Researcher: The target is a PepSY domain-containing protein from Isosphaeraceae, possibly just one domain of it. The site is an acidic stretch of strands and loops, and the binder is an antibody Fv.

Target sequence: MRRIVPLVATLALVIGCGEGREEDETVVPIDQLPPAVLKAAQEKLPGVTFDSAWKEEEDGQVAYEVRGKAKDGKIRDAKVTPDGRVLEVD

Starting design: VH: QVHLVQSGAEVKKPGASVKVSCKASGYTSDLATIHWVRQAPGQRLEWMGWINLDNGKTRYSQKFQDRVTITRDTSASTAYMELSSLRSEDTAVYYCALRPVVQPGTPPSIWGQGTMVTVSS VL: DIVMTQSPDSLAVSLGERATINCKSSQNLLHKRKKRNYLAWYQQKPGQPPKLLFYWASKRASGVPDRFSGSGSGTDFTLTISSLQAEDVAVYYCHQTFSYPWTFGGGTKVEIK

Predicted complex (target, then binder):
């Protein structure tokens, strides 16, 4: 039985001919995160149910922001490099 | 603590090139970029571009893209900005400035002392 | 490009009095998801590099005296010096980091009256 995985096409808005970009982030499904990113976020924020993530680029540096709710309902997030280095926790 | 020390003042003829160095000391390394910003006498600051110290990626202001080259030497903890085809209106103080890239929307926070470049015929 | 417009161009204020500097951007600087304005303030004294005062419009940089405050959101921003000191004589610049090319305001020169 073959399942067709729907292609989620994110329309990237290109502003100008290599001029500044207003959008430095794209939405990433949790199940499409690099494994090292999700693992690092789970280790740093145990007990958080992650439900949203973004791939970000700042001055040529890629990072992922991974966000979810702790058991007490507080919103938590972690910013993680593609290779699993945790840059920030909120 | 990071300190940025720039090379000394330069006097150039029109049509020449200038290469300014920016040595970072006290490097505490996480993700950072070196930005280049110039200021002509009595004028506002003007952003020229940046280099990512970790991966060497660059971005240039479109105004300077045809004439500016930003490079790094990681073994020397030094960034360079080269401006070619100099004109009298390129007379300015050229600054390097370090920006930590962890927190979006932050500006460069550590500045070099500036390098005066005078272009005269 | 995002145009940054400062007013006034120059300002003469007596020692101990309030100085107010305005900055307007041609585009909204508020990042919707991050809830932060990509606006900074710099102080520049003659012969010196710029010194960072504020980022995210109102977040104080390290070592900046309490008499300075930054406020505003979107397209309108203000730097206030509540009680001007002699060492505050400088040119003040706003700066946006929302979109390339990153641009600065024209500056406001603050002087002792």
């Amino acid at each position: 039985m073959r399942r067709i995985v729907p292609l989620v096409a994110t329309l990237a808005l290109v502003i100008g001919c290599g001029e500044g970009r207003e959008e430095d982030e794209t939405v990433v499904p949790i199940d499409q995160l690099p494994p090292a990113v999700l693992k690092a976020a789970q280790e740093k924020l145990p007990g958080v149910t992650f439900d949203s993530a973004w791939k970000e680029e700042e001055d040529g540096q890629v990072a992922y922001e991974v966000r979810g709710k702790a058991k007490d309902g507080k919103i938590r997030d972690a910013k993680v490099t593609p290779d699993g280095r945790v840059l920030e926790v909120d | 603590q990071v300190h940025l020390v720039q090379s000394g003042a330069e006097v150039k003829k029109p049509g020449a090139s200038v290469k300014v160095s920016c040595k970072a000391s006290g490097y505490t390394s996480d993700l950072a970029t070196i930005h280049w910003v110039r200021q002509a006498p009595g004028q506002r600051l003007e952003w020229m571009g940046w280099i990512n110290l970790d991966n060497g990626k660059t971005r240039y202001s479109q105004k300077f893209q045809d004439r500016v080259t930003i490079t790094r030497d990681t073994s020397a903890s030094t960034a360079y900005m080269e401006l070619s085809s100099l004109r009298s209106e390129d007379t300015a103080v050229y600054y390097c400035a370090l920006r930590p890239v962890v927190q979006p929307g932050t500006p460069p926070s550590i500045w070099g002392q500036g390098t005066m470049v005078t272009v005269s015929s | 490009d995002i145009v940054m417009t400062q007013s006034p161009d120059s300002l003469a204020v007596s020692l101990g009095e309030r100085a107010t500097i305005n900055c307007k951007s041609s585009q909204n600087l508020l990042h919707k998801r991050k809830k932060r304005n990509y606006l900074a303030w710099y102080q520049q004294k003659p012969g010196q590099p710029p010194k960072l005062l504020f980022y995210w419009a109102s977040k104080r940089a390290s070592g900046v005296p309490d008499r300075f405050s930054g406020s505003g959101s979107g397209t309108d921003f203000t730097l206030t010096i509540s009680s001007l000191q002699a060492e505050d004589v400088a040119v003040y610049y706003c700066h946006q980091t929302f979109s390339y090319p990153w641009t600065f305001g024209g500056g406001t020169k603050v002087e002792i009256k």

Modeller: All structures and outcomes here are predictions, untested by experiment. Numbering is sequential along each chain. Binder residues carry VH or VL, and bare numbers are the target's.

Researcher: What does VH W50L do in CDR-H2, where the tryptophan rests against D59 and G60?

Modeller: The modelled interface deteriorates. Leucine keeps only D59, the pose shifts, and VH T33 and VH H35 lose their hydrogen bonds to D59. A broad ring probably helps seat this loop.

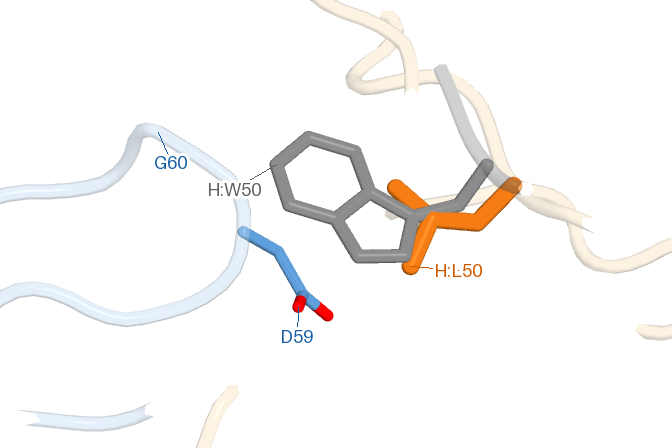
VH W50L beside D59 and G60, with the old side chain gray, the new one orange and target residues blue. The close-ups each come from a single predicted structure, whose polar contacts are dashed; the discussion ignores those that don't recur across predictions.

Researcher: And VH V101L, in CDR-H3? Valine packs against D59 and Q61.

Modeller: That is a predicted gain and becomes the baseline. Leucine keeps both contacts, while VH D54 gains a hydrogen bond to Q61 and VH L31 meets T81. The longer side chain may fill the space better.

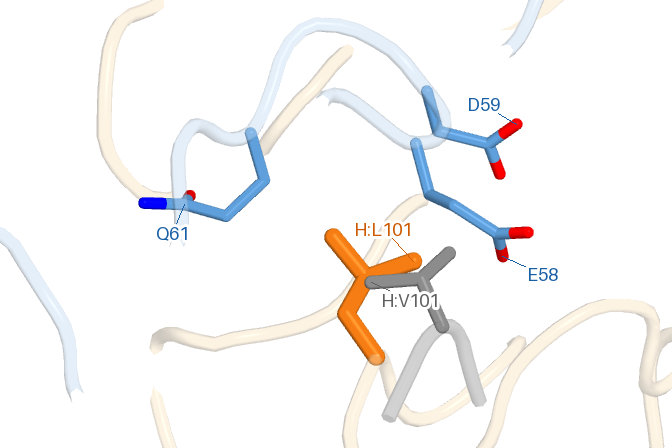
VH V101L with E58, D59 and Q61.

Researcher: VH D54 also forms a salt bridge with R85. What about VH D54A?

Modeller: The score is essentially unchanged, so the baseline stays. Alanine only grazes Q61, and VH N52 loses its bond there too. These polar contacts seem dispensable.

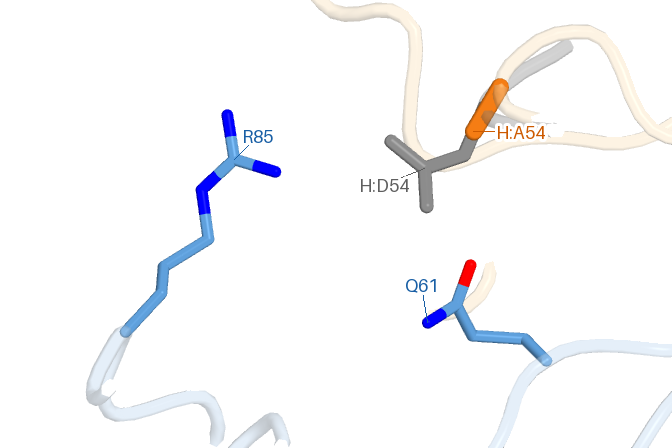
VH D54A near Q61 and R85.

Researcher: Next is VL K34Y + Y38F + W102L. The lysine pairs with E56 and E65, the tyrosine brushes R21 and E58, and the tryptophan skims D59.

Modeller: This candidate is inferior by the score. VL Y34 hydrogen-bonds to E56, VL F38 has no lasting contact, and VL L102 lies against R21. Losing the salt bridges may hurt, but the replacements cannot be judged separately.

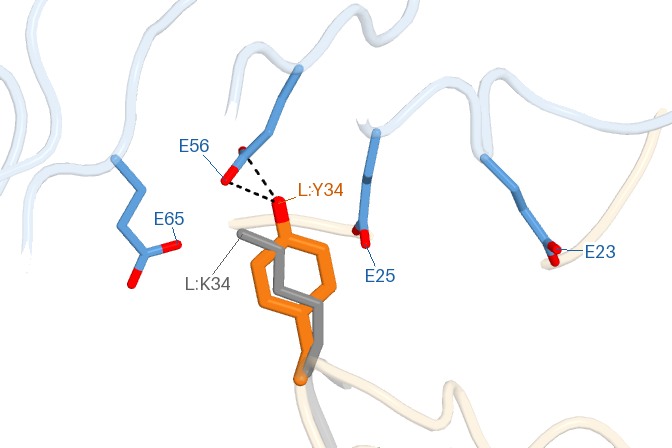
VL K34Y with E23, E25, E56 and E65.

Researcher: How does VL S99V fare in CDR-L3, where serine hardly reaches E19 and G20?

Modeller: The modelled interface is about as good, and serine stays. Valine packs against G20 and VL H31 against R21, but VH L31 leaves T81, perhaps an even trade.

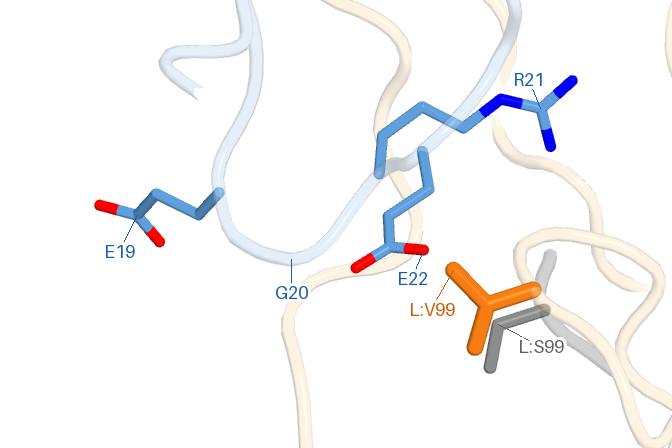
VL S99V beside E19, G20, R21 and E22.

Researcher: What about VH L101Q, replacing the leucine against D59 and Q61?

Modeller: It is predicted to destabilize the complex severely. Glutamine scarcely meets Q61, the pose moves, and VH N52 and VH D54 lose their bonds to Q61. Even among polar neighbours, this position apparently needs nonpolar packing.

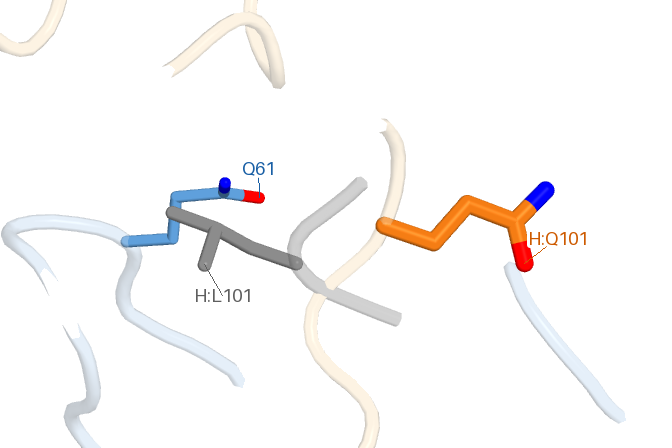
VH L101Q near Q61, with the old binder laid onto the new pose.

Researcher: And VL K34S alone, at the CDR-L1 lysine bridging E56 and E65?

Modeller: A predicted loss. Serine makes no steady contact, and VL R33 stops packing against E25. Serine is probably too short to reach the glutamates.

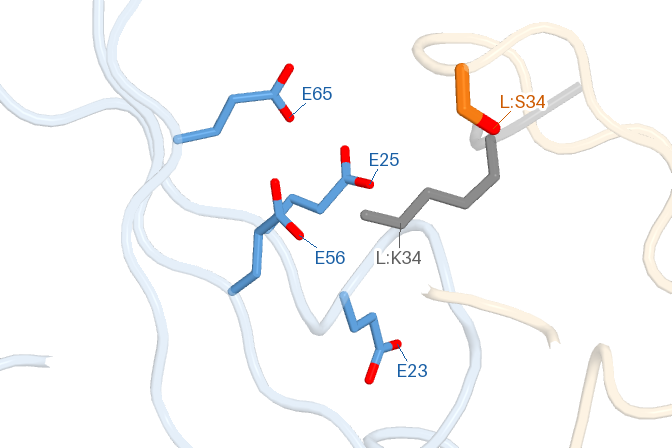
VL K34S with E23, E25, E56 and E65.

Researcher: What happens with VH D54E, given the aspartate's contacts with Q61 and R85?

Modeller: The score holds about level, and aspartate stays. Glutamate keeps the R85 salt bridge but releases Q61. Together with the alanine result, that suggests a tolerant position.

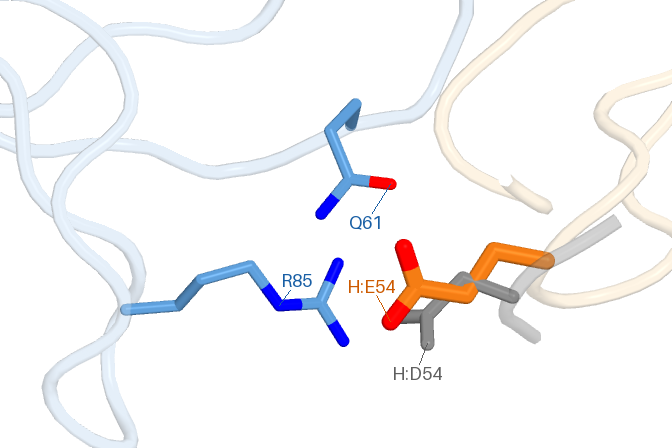
VH D54E near Q61 and R85.

Researcher: Consider VH V102I + VH P104Y + VL K34H. The valine's backbone bonds to K79, the proline brushes E58 and K79, and the lysine pairs with E56 and E65.

Modeller: The modelled interface improves, and all three enter the baseline. VH I102 keeps the backbone bond and adds packing against L87. VH Y104 lies against E56 and K79, hydrogen-bonding to E56, while VL H34 hydrogen-bonds to both glutamates. VH Q103 also engages E88. Broader coverage of the strands may explain the gain, though no single replacement can be credited.

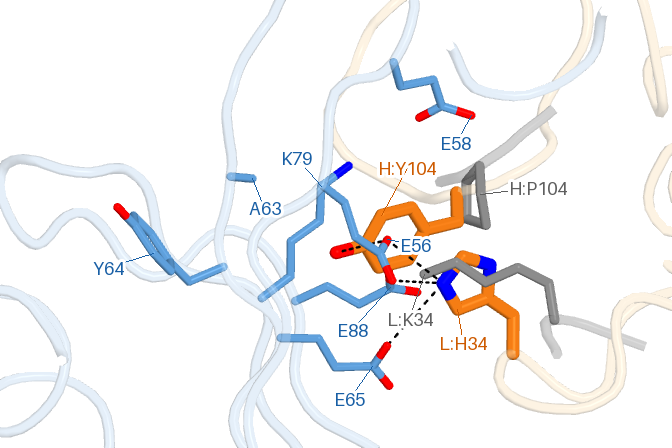
VH P104Y and VL K34H with E56, E58, E65, K79 and E88.

Researcher: Now VH S29R + VL R33N + VL Y100N. The serine grazes R85 and the tyrosine bonds to D59. The arginine forms salt bridges with E25, E56 and E65 and packs against W54 and R67.

Modeller: The predicted loss is large. VH R29 still only grazes R85, VL N33 retains just E25, and VL N100 loses steady contact. Stripping the arginine's network is a plausible cause, but the lost D59 bond could matter too.

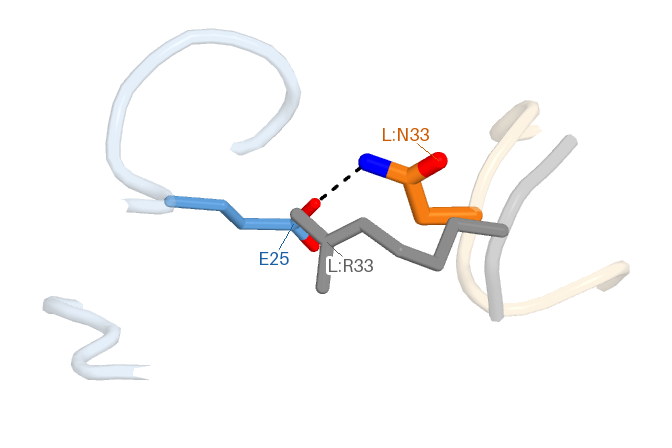
VL R33N beside E25, with the old binder laid onto the new pose.

Researcher: In CDR-H1, VH T33 packs against D59 and hydrogen-bonds to it. What does VH T33S do?

Modeller: It is predicted to stabilize the complex and is carried forward. Serine keeps both contacts. Elsewhere, VH R59 pairs with E22 and VH K57 packs against G60, while VH Y104 loses its E56 bond. Removing a methyl may let the loops settle, though the local contacts don't explain the gain.

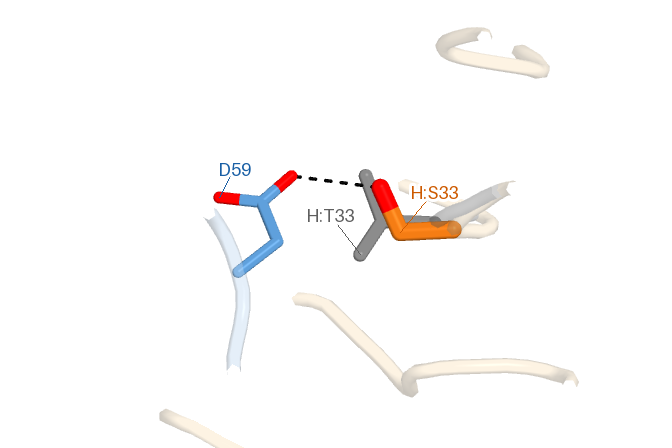
VH T33S beside D59.

Researcher: And VH T28S + VH L101I + VL H34K? The threonine has no regular partner, the leucine now touches E58, D59 and Q61, and the histidine bonds to E56.

Modeller: The modelled interface deteriorates. VH S28 stays out of contact, VH I101 touches the same three residues, and VL K34 regains both salt bridges. However, VH I102 leaves L87 and VL H31 loses its bond to E25. Isoleucine's branching may fit less well, but the cause is not isolated.

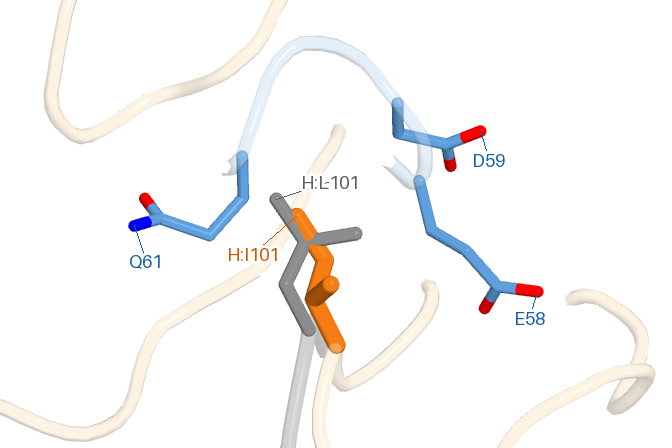
VH L101I with E58, D59 and Q61.

Researcher: What about VH L101K, at that same leucine on E58, D59 and Q61?

Modeller: It is inferior by the score. Lysine abandons all three and merely brushes L87, the pose changes, and VH I102 loses its backbone bond to K79. Complementary charge apparently cannot substitute for leucine's packing.

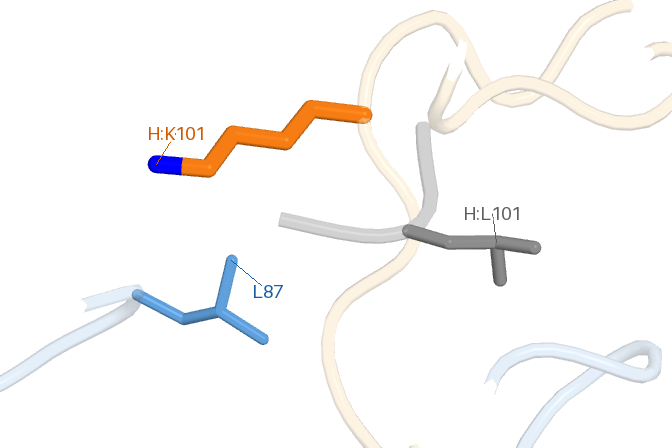
VH L101K near L87, with the old binder laid onto the new pose.

Researcher: How does VH W50Y compare with the tryptophan on D59 and G60?

Modeller: There is no clear predicted gain or loss, so tryptophan stays. Tyrosine packs against D59 and hydrogen-bonds to the G60 backbone, though VH R59 loses E22. Either aromatic ring seems able to support this loop.

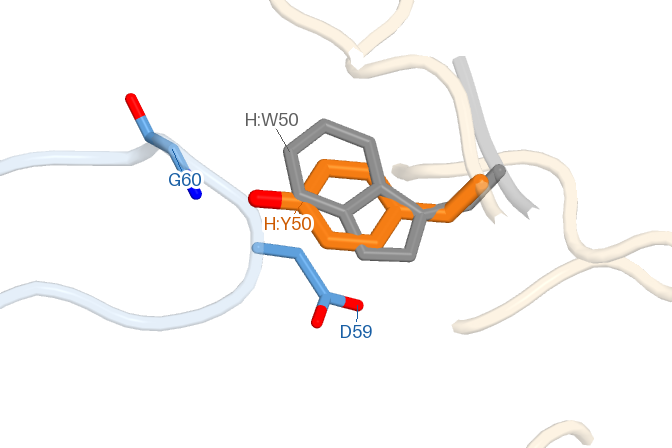
VH W50Y beside D59 and G60.

Researcher: Then VH Y104G + VL H34K + VL Y38L. The VH tyrosine covers E56, E58 and K79, the histidine bonds to E56, and the VL tyrosine rests on R21.

Modeller: Together they are predicted to destabilize the complex. Glycine makes only glancing contacts, and VL L38 lets go of R21. VL K34 pairs with E56 and E65 but sits near the like-charged K79, and VH Q103 loses its E88 bond. The lost ring packing may outweigh the restored salt bridges.

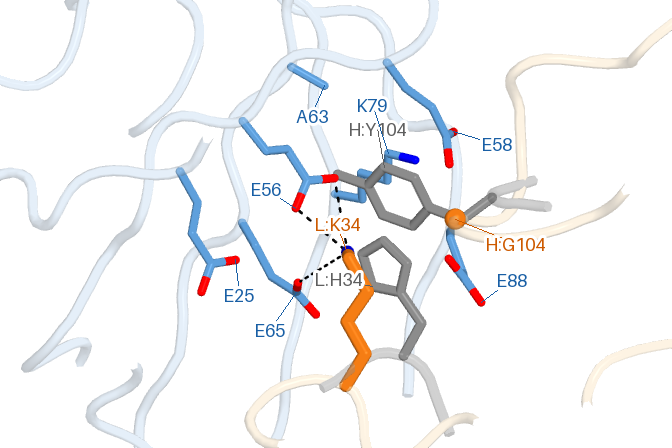
VH Y104G and VL H34K with E56, E58, E65, K79 and E88.

Researcher: Which design comes out best overall?

Modeller: The one carrying VH T33S + V101L + V102I + P104Y and VL K34H. It is far superior to the start by the score, and its interface is confidently predicted.

Final design: VH: QVHLVQSGAEVKKPGASVKVSCKASGYTSDLASIHWVRQAPGQRLEWMGWINLDNGKTRYSQKFQDRVTITRDTSASTAYMELSSLRSEDTAVYYCALRPLIQYGTPPSIWGQGTMVTVSS VL: DIVMTQSPDSLAVSLGERATINCKSSQNLLHKRHKRNYLAWYQQKPGQPPKLLFYWASKRASGVPDRFSGSGSGTDFTLTISSLQAEDVAVYYCHQTFSYPWTFGGGTKVEIK

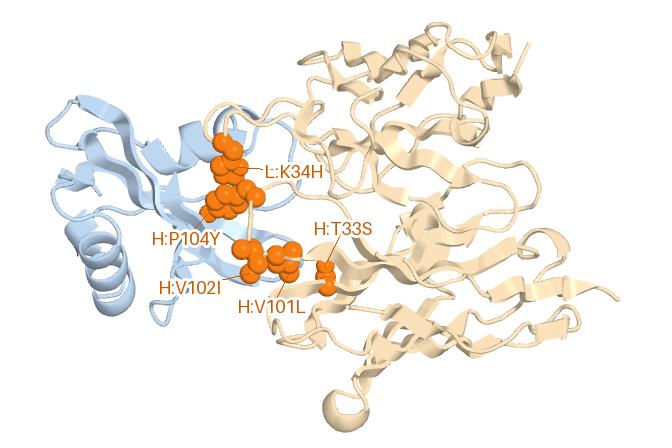
The whole final complex, with the target pale blue, the binder pale orange and side chains that differ from the start as orange spheres.

Researcher: So what does this target want from a binder?

Modeller: The predictions favor a close fit around E58 to Q61. D59 takes hydrogen bonds from VH S33, VH H35 and VL Y100, and a salt bridge from VH R99. Beside it, they favor an aromatic ring at VH 50, a small hydroxyl side chain at VH 33 and leucine at VH 101.

On the strands, they favor VL R33 among E25, E56 and E65, a hydrogen-bond donor that reaches E56 from VL 34, VH I102 against L87, and VH Y104 across E56, E58 and K79. Most of that evidence comes from combined replacements. VH 54 and VL 99 tolerate the changes tried.

They argue against glutamine or lysine at VH 101, leucine at VH 50 and serine at VL 34. Acidic as the site is, adding positive charge at the expense of packing brings no predicted benefit.